Client: My target is an ester cyclase from Actinomycetes, possibly just one domain of it. Its sequence is: MWDRINAEGRPAMLELFAPGYRRHSGGATMSLEEFAEEVEERRRAFPDLATTVQDVIAEGERVVYRWETTGTQLHPYLGVPPTGRLVVARGITISRLQDGRIAEDWASWDKASVLHALGVIPLL

The starting design is an 88-residue minibinder: SLEEAYRELEVAMEALYELLETWSAENRVRAIRIWKGYADEVYPMVLAALRANPNDPVLLEQRENIETWGPDLDRRYEMALAEIAAAQ

Predicted structure:
């Protein structure tokens, strides 16, 4: 799944996600269109973006998985000039499936580590 | 923001606890193991951030949440293992 999304972007997402998709992360809920735009921004900023699914379990129409995404910031991202730094993001996602597509996600990831790697916040 | 990071952790935990109410004992064990894998990677980062920002209320709450959820999930893990053993 993520190999295709990172390589192909929006076309892969339209195939893998339900049209009514919702993504819950932080205090926000995103549509498929909003999430696809976020993915495209990341693909532009991190051309070597790669995601590894480290653990996964499914029962019924629900999936829990742990992931790690890596990328080198070679272009501007979130108003930050290119740093050339390797950024590692780790997270956990719970997906609800419907008709073989992802209909809903609840995701948590270590935003502090990413912002620190980009130099936006000090973590010392 | 730090408030957003706090809410993000709660959202994933709420979804996880909902699954734990309905999933088989074997899959509850596996789901808890997945969360602990994530927590094991994140917890040291929260502790490191607190060394630099020791009074940050969001970081203090993140640490407390992981420390609270961990033991509760350990208890649920053991309960699910007992259910598996009783069914054999």
């Amino acid at each position: 799944m993520w190999d295709r999304i990172n390589a192909e972007g929006r076309p892969a997402m339209l195939e893998l996600f339900a049209p009514g998709y919702r993504r819950h992360s932080g205090g926000a809920t995103m549509s498929l269109e909003e999430f696809a735009e976020e993915v495209e921004e990341r693909r532009r900023a991190f051309p070597d973006l790669a995601t590894t699914v480290q653990d996964v379990i499914a029962e019924g129409e629900r999936v829990v998985y742990r992931w790690e995404t890596t990328g080198t910031q070679l272009h501007p991202y979130l108003g930050v000039p290119p740093t050339g730094r390797l950024v590692v993001a780790r997270g956990i996602t719970i997906s609800r499936l419907q008709d073989g597509r992802i209909a809903e996600d609840w995701a948590s990831w270590d935003k502090a580590s990413v912002l620190h790697a980009l130099g936006v916040i000090p973590l010392l | 923001s730090l408030e957003e990071a706090y809410r993000e952790l709660e959202v994933a935990m709420e979804a996880l606890y909902e699954l734990l109410e309905t999933w088989s004992a074997e899959n509850r064990v596996r789901a808890i193991r997945i969360w602990k894998g994530y927590a094991d990677e994140v917890y040291p980062m929260v502790l490191a951030a607190l060394r630099a920002n020791p009074n940050d209320p969001v970081l203090l709450e993140q640490r407390e949440n992981i420390e609270t959820w961990g033991p509760d999930l350990d208890r649920r893990y053991e309960m699910a293992l007992a259910e598996i053993a009783a069914a054999q």

How does it sit?

Consultant: The structures and binding changes here are all computed, and none is measured. The binder's first two helices lie across the target's sheet. On helix 1, V11, A15 and L19 cover a patch that includes target I94 and W106, while nearby E8 hydrogen bonds to target S25. In the connecting loop, binder W23 and S24 sit by target E59. Helix 2 rests I34, W35 and Y38 on the strands, and its E41 forms salt bridges with target R66 and R90.

Client: What does S24K do to the binder?

Consultant: It makes a better predicted binder and becomes the incumbent. Serine hydrogen bonds to target E59 through both backbone and side chain. Lysine keeps the backbone bond and lays its long side chain against E59. A positive charge may suit that acidic neighbor, although no salt bridge appears. Elsewhere, binder V58 and Q62 reach target K111 and W109, while a few other contacts lapse.

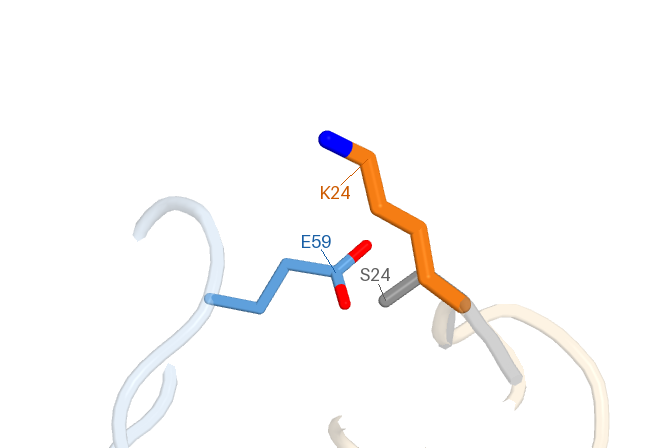
S24K beside target E59, with the old side chain gray, the new one orange and target residues blue. In every panel, a dashed line is a polar contact in that particular model; some don't hold up in repeat predictions, and the text doesn't count them.

Client: And G37D?

Consultant: Predicted binding is essentially unchanged, so the incumbent stays. Glycine only grazes target R66. Aspartate packs against it but also comes close to the negatively charged target D55, so the added contact and the repulsion may cancel.

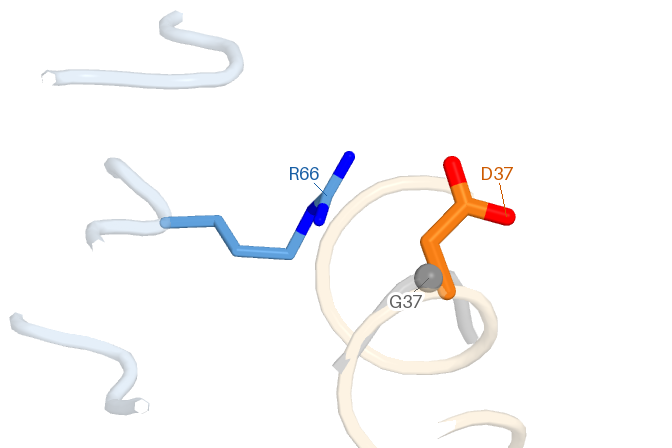
G37D with target R66.

Client: How does L19R fare?

Consultant: It is predicted to be very damaging. The leucine rests against target R62, and with arginine the binder has no reliable placement. Putting a positive charge beside another arginine, at the edge of a hydrophobic patch, is a plausible cause.

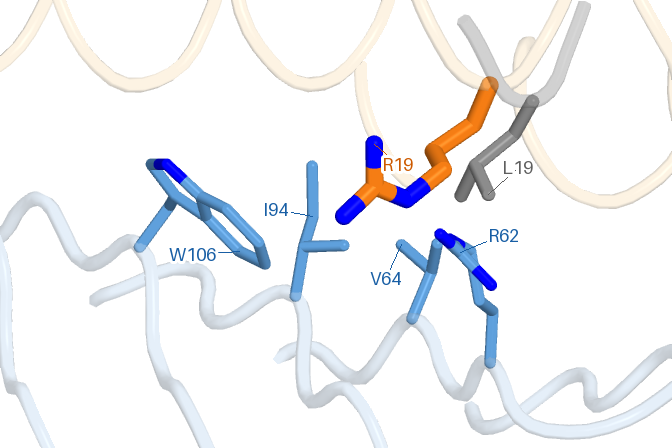
L19R with target R62, V64, I94 and W106.

Client: What about I34Y on helix 2?

Consultant: That variant is a far poorer predicted binder. Isoleucine nestles among target D55, V56, I57, V64, Y65, R66 and I92, whereas the tyrosine version yields no trustworthy complex. I infer that this enclosed spot lacks room for a long aromatic ring.

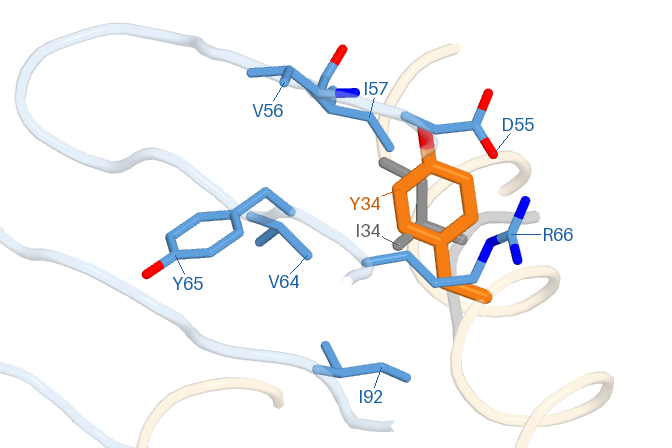
I34Y among target D55, V56, I57, V64, Y65, R66 and I92.

Client: Suppose the mutation is A12V?

Consultant: It is predicted to be tolerated, with no clear gain, and is not adopted. Alanine just brushes target I94 and W106, while valine reaches I92, A107 and S108. However, binder V42, V58 and L59 lose their hold on target D110, K111 and A112, which may offset the new packing.

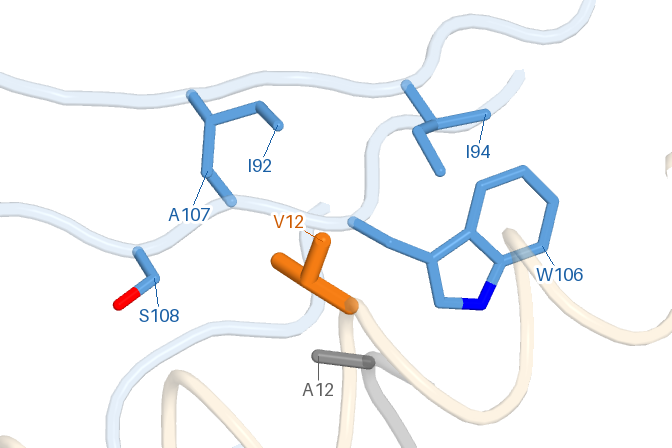
A12V with target I92, I94, W106, A107 and S108.

Client: What happens with N65T on helix 3?

Consultant: Predicted binding is stronger, and S24K+N65T is the new incumbent. Neither asparagine nor threonine makes lasting contact with the target, and the only interface change is a lost hydrogen bond from binder Y38 to target S108. The contacts don't explain the gain.

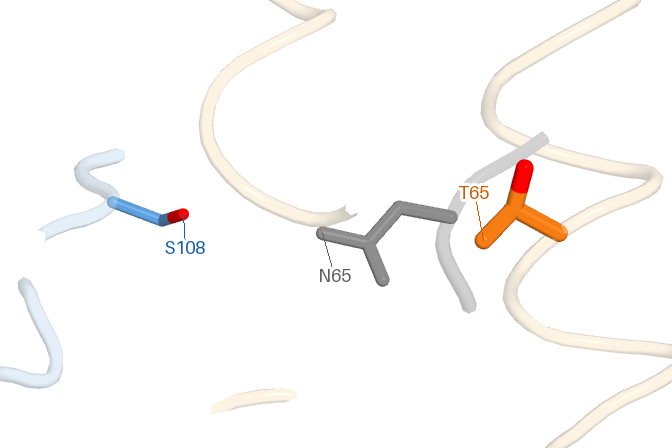
N65T with target S108.

Client: And A15Y?

Consultant: This mutation is expected to reduce affinity. Alanine sits against target I94 and W106. Tyrosine keeps both and adds packing and a hydrogen bond with target R62, so lost contacts are not the explanation. Perhaps the ring crowds a place where a small side chain lets the helix lie close.

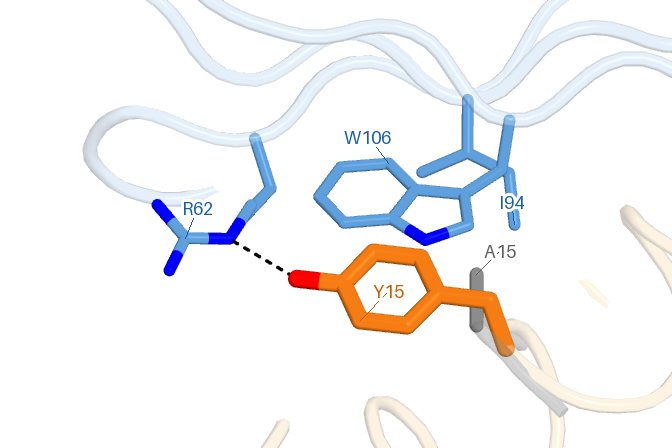
A15Y with target R62, I94 and W106.

Client: What does W23F do in the loop?

Consultant: It is predicted to destabilize the complex greatly. Tryptophan spans target I57, A58, E59, R62 and V64, and phenylalanine no longer reaches A58 or V64. Binder L19 picks up V64 and binder Y38 regains its bond to target S108, but these apparently cannot replace the broad double ring.

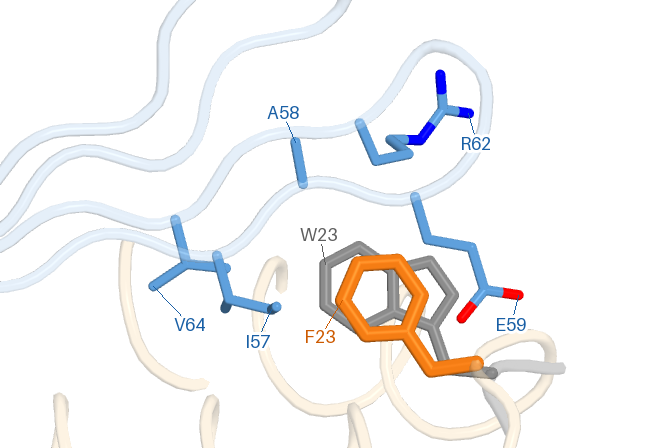
W23F with target I57, A58, E59, R62 and V64.

Client: How about S1G?

Consultant: Expected affinity is about the same, and the incumbent stands. Neither residue at the binder's tip engages the target steadily. Farther away, binder E18 gains a salt bridge with target R62 and binder N53 meets target P122, without evident benefit.

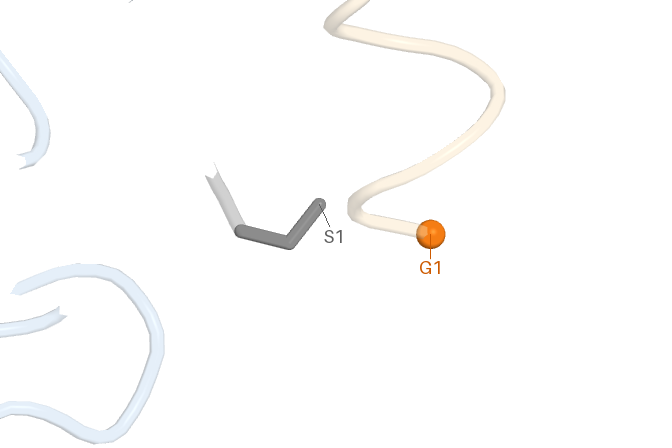
S1G, with the old binder laid onto the new pose and no target residue close enough to draw.

Client: What does A12V do on the present incumbent?

Consultant: Here it is predicted to be highly advantageous, making S24K+N65T+A12V the incumbent. Alanine only skims the surface around target W106, whereas valine packs against I94, W106 and A107, plausibly filling a hydrophobic gap. Binder Y6 also settles on target G26 and G27, and binder E8 gains a hydrogen bond to target S108, though binder V11 and I34 lose touch with target H24 and I92, respectively. The earlier, neutral A12V variant lacks N65T, so the benefit may depend on that background, or partly reflect variation between predictions.

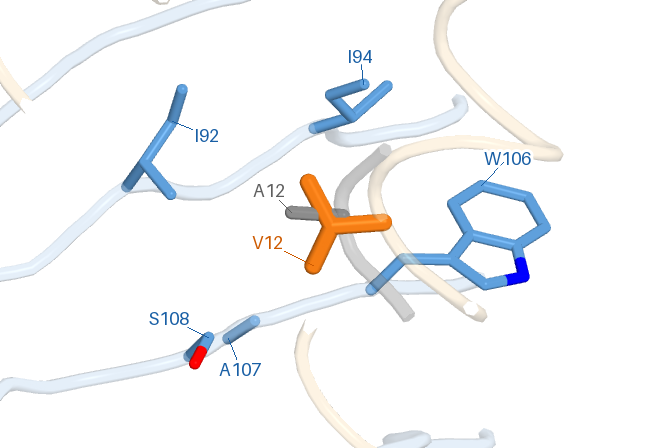
A12V in the S24K+N65T background, with target I92, I94, W106, A107 and S108.

Client: And D56K?

Consultant: Predicted binding is weaker. The aspartate has no persistent target contact, and lysine merely brushes target I121. Binder A52 and N53 gain contacts along the target's tail, from P122 to L124, while binder M45 leaves target L123 and binder Y6 leaves target G26 and G27. The charge reversal may shift the binder unfavorably, but the contacts don't settle the cause.

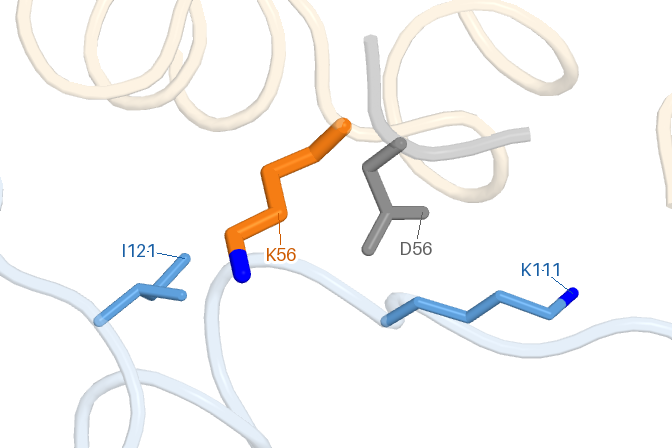
D56K with target K111 and I121.

Client: What comes of W23H?

Consultant: It is expected to reduce affinity sharply. Tryptophan's broad packing from target I57 across to V64 gives way to a complex too uncertain to interpret. Histidine is smaller and more polar, so it probably cannot cover that surface.

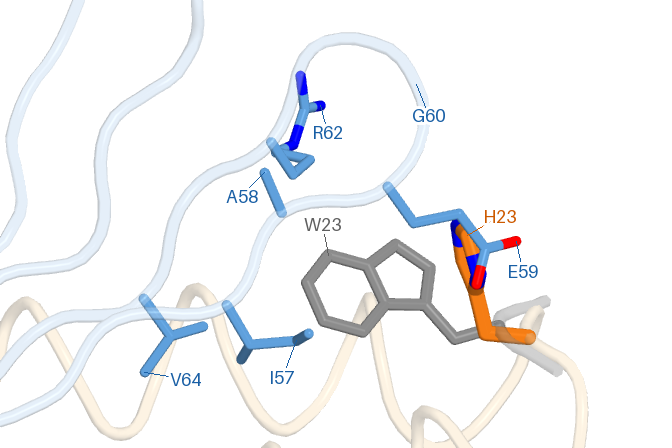
W23H laid onto the earlier design's pose, with target I57, A58, E59, G60, R62 and V64.

Client: What about Y38I?

Consultant: The result is a much poorer predicted binder. Tyrosine lies over target R90, G91 and I92, and isoleucine keeps only R90 and G91. Binder Y6 also loses its packing, and binder E8 its hydrogen bond to target S108, despite some new contacts elsewhere. A flat ring probably fits over the exposed strand at the glycine better than a short, branched side chain does.

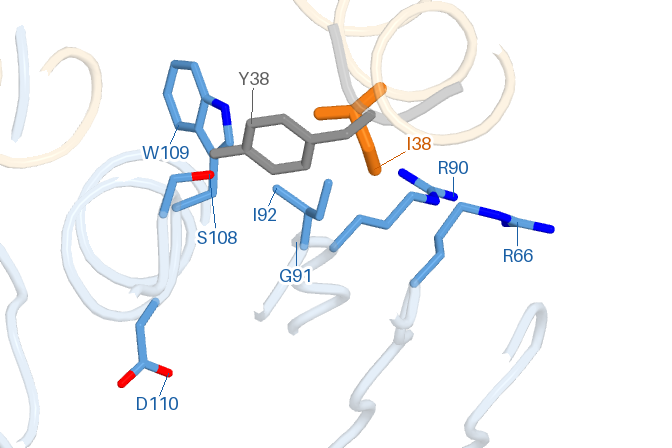
Y38I with target R66, R90, G91, I92, S108, W109 and D110.

Client: And K24N?

Consultant: Predicted binding is far weaker. Lysine's backbone hydrogen bonds to target E59, while the asparagine variant has no dependable docked arrangement. Lost charge alone is unlikely to explain this, since the starting design docks with an uncharged serine. Asparagine might favor a different loop shape, but the contacts cannot tell us.

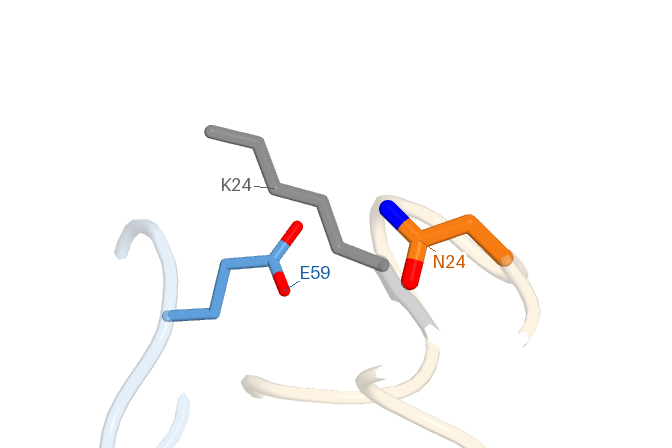
K24N laid onto the earlier design's pose, with target E59.

Client: How does W23E fare?

Consultant: It is predicted to be severely damaging. The model cannot place this variant with confidence. Glutamate removes the ring that covers target I57 and V64, and would put a negative charge near target E59. Together with phenylalanine and histidine, it suggests that the site needs tryptophan's large, mostly nonpolar face.

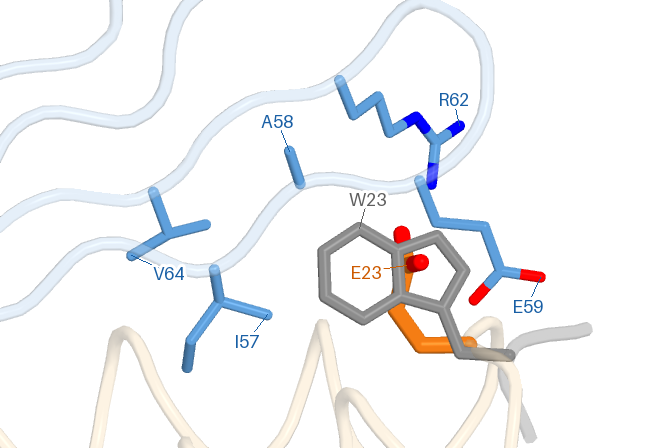
W23E with target I57, A58, E59, R62 and V64.

Client: What does L19I do?

Consultant: It is predicted to be neutral, so the incumbent keeps its place. Leucine now packs against target I94, and isoleucine retains that contact while also touching target R62. Given the arginine result, hydrophobic character seems to matter here more than the exact branching.

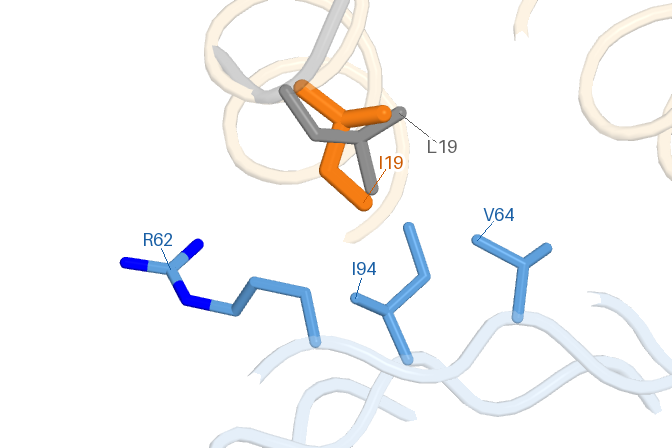
L19I with target R62, V64 and I94.

Client: And E8W?

Consultant: That mutation is predicted to destabilize the complex substantially. Glutamate packs by target S25, G26 and S108, hydrogen bonding to S108 and to the backbones of G26 and W109. Tryptophan ends up against target R66, R90 and G91 instead, and binder Y6 and L9 lose their contacts. The bulky ring cannot accept those hydrogen bonds, which likely explains why this end of the binder moves.

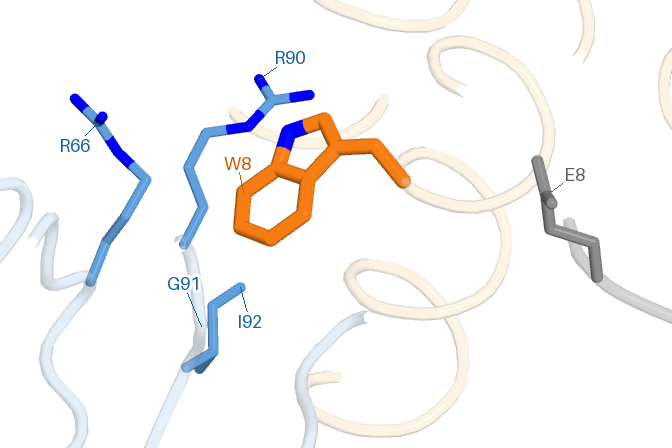
E8W, with the old binder laid onto the new pose, beside target R66, R90, G91 and I92.

Client: Which design is best overall?

Consultant: S24K+N65T+A12V, a far better predicted binder than the starting design, with a confidently modelled interface. Its sequence is: SLEEAYRELEVVMEALYELLETWKAENRVRAIRIWKGYADEVYPMVLAALRANPNDPVLLEQRETIETWGPDLDRRYEMALAEIAAAQ

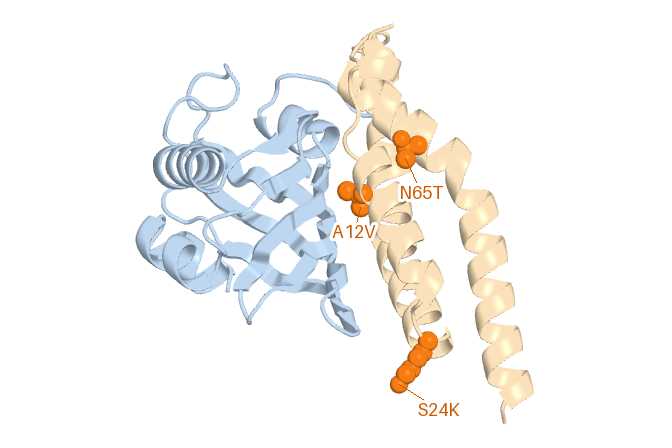
The final complex, with the target pale blue, the binder pale orange and the side chains that differ from the start as orange spheres.

Client: So what does this target want from a binder?

Consultant: The predictions favor close-fitting, largely hydrophobic side chains across its sheet, with polar anchors at the edges. Binder positions 23, 34 and 38 carry the sheet contact: tryptophan over target I57 to V64, compact isoleucine among the strands, and tyrosine over target R90 to I92. Facing target I94 and W106, they favor valine at binder position 12, at least alongside T65, small alanine at 15, and leucine or isoleucine at 19.

At the edges, they favor glutamate at binder position 8 to accept hydrogen bonds, and lysine at 24 with its backbone bonded to target E59. Binder E41 retains its salt bridges to target R66 and R90, though no variant tests it. Threonine at binder position 65 is favored for reasons the contacts don't reveal.

The changes to avoid in the binder are bulky rings at 8, 15 and 34, smaller or more polar replacements at 23, isoleucine at 38, asparagine at 24, and positive charge at 19 or 56. Extra contacts alone do not ensure stronger predicted binding, so each side chain should match the size and chemistry of the spot it faces.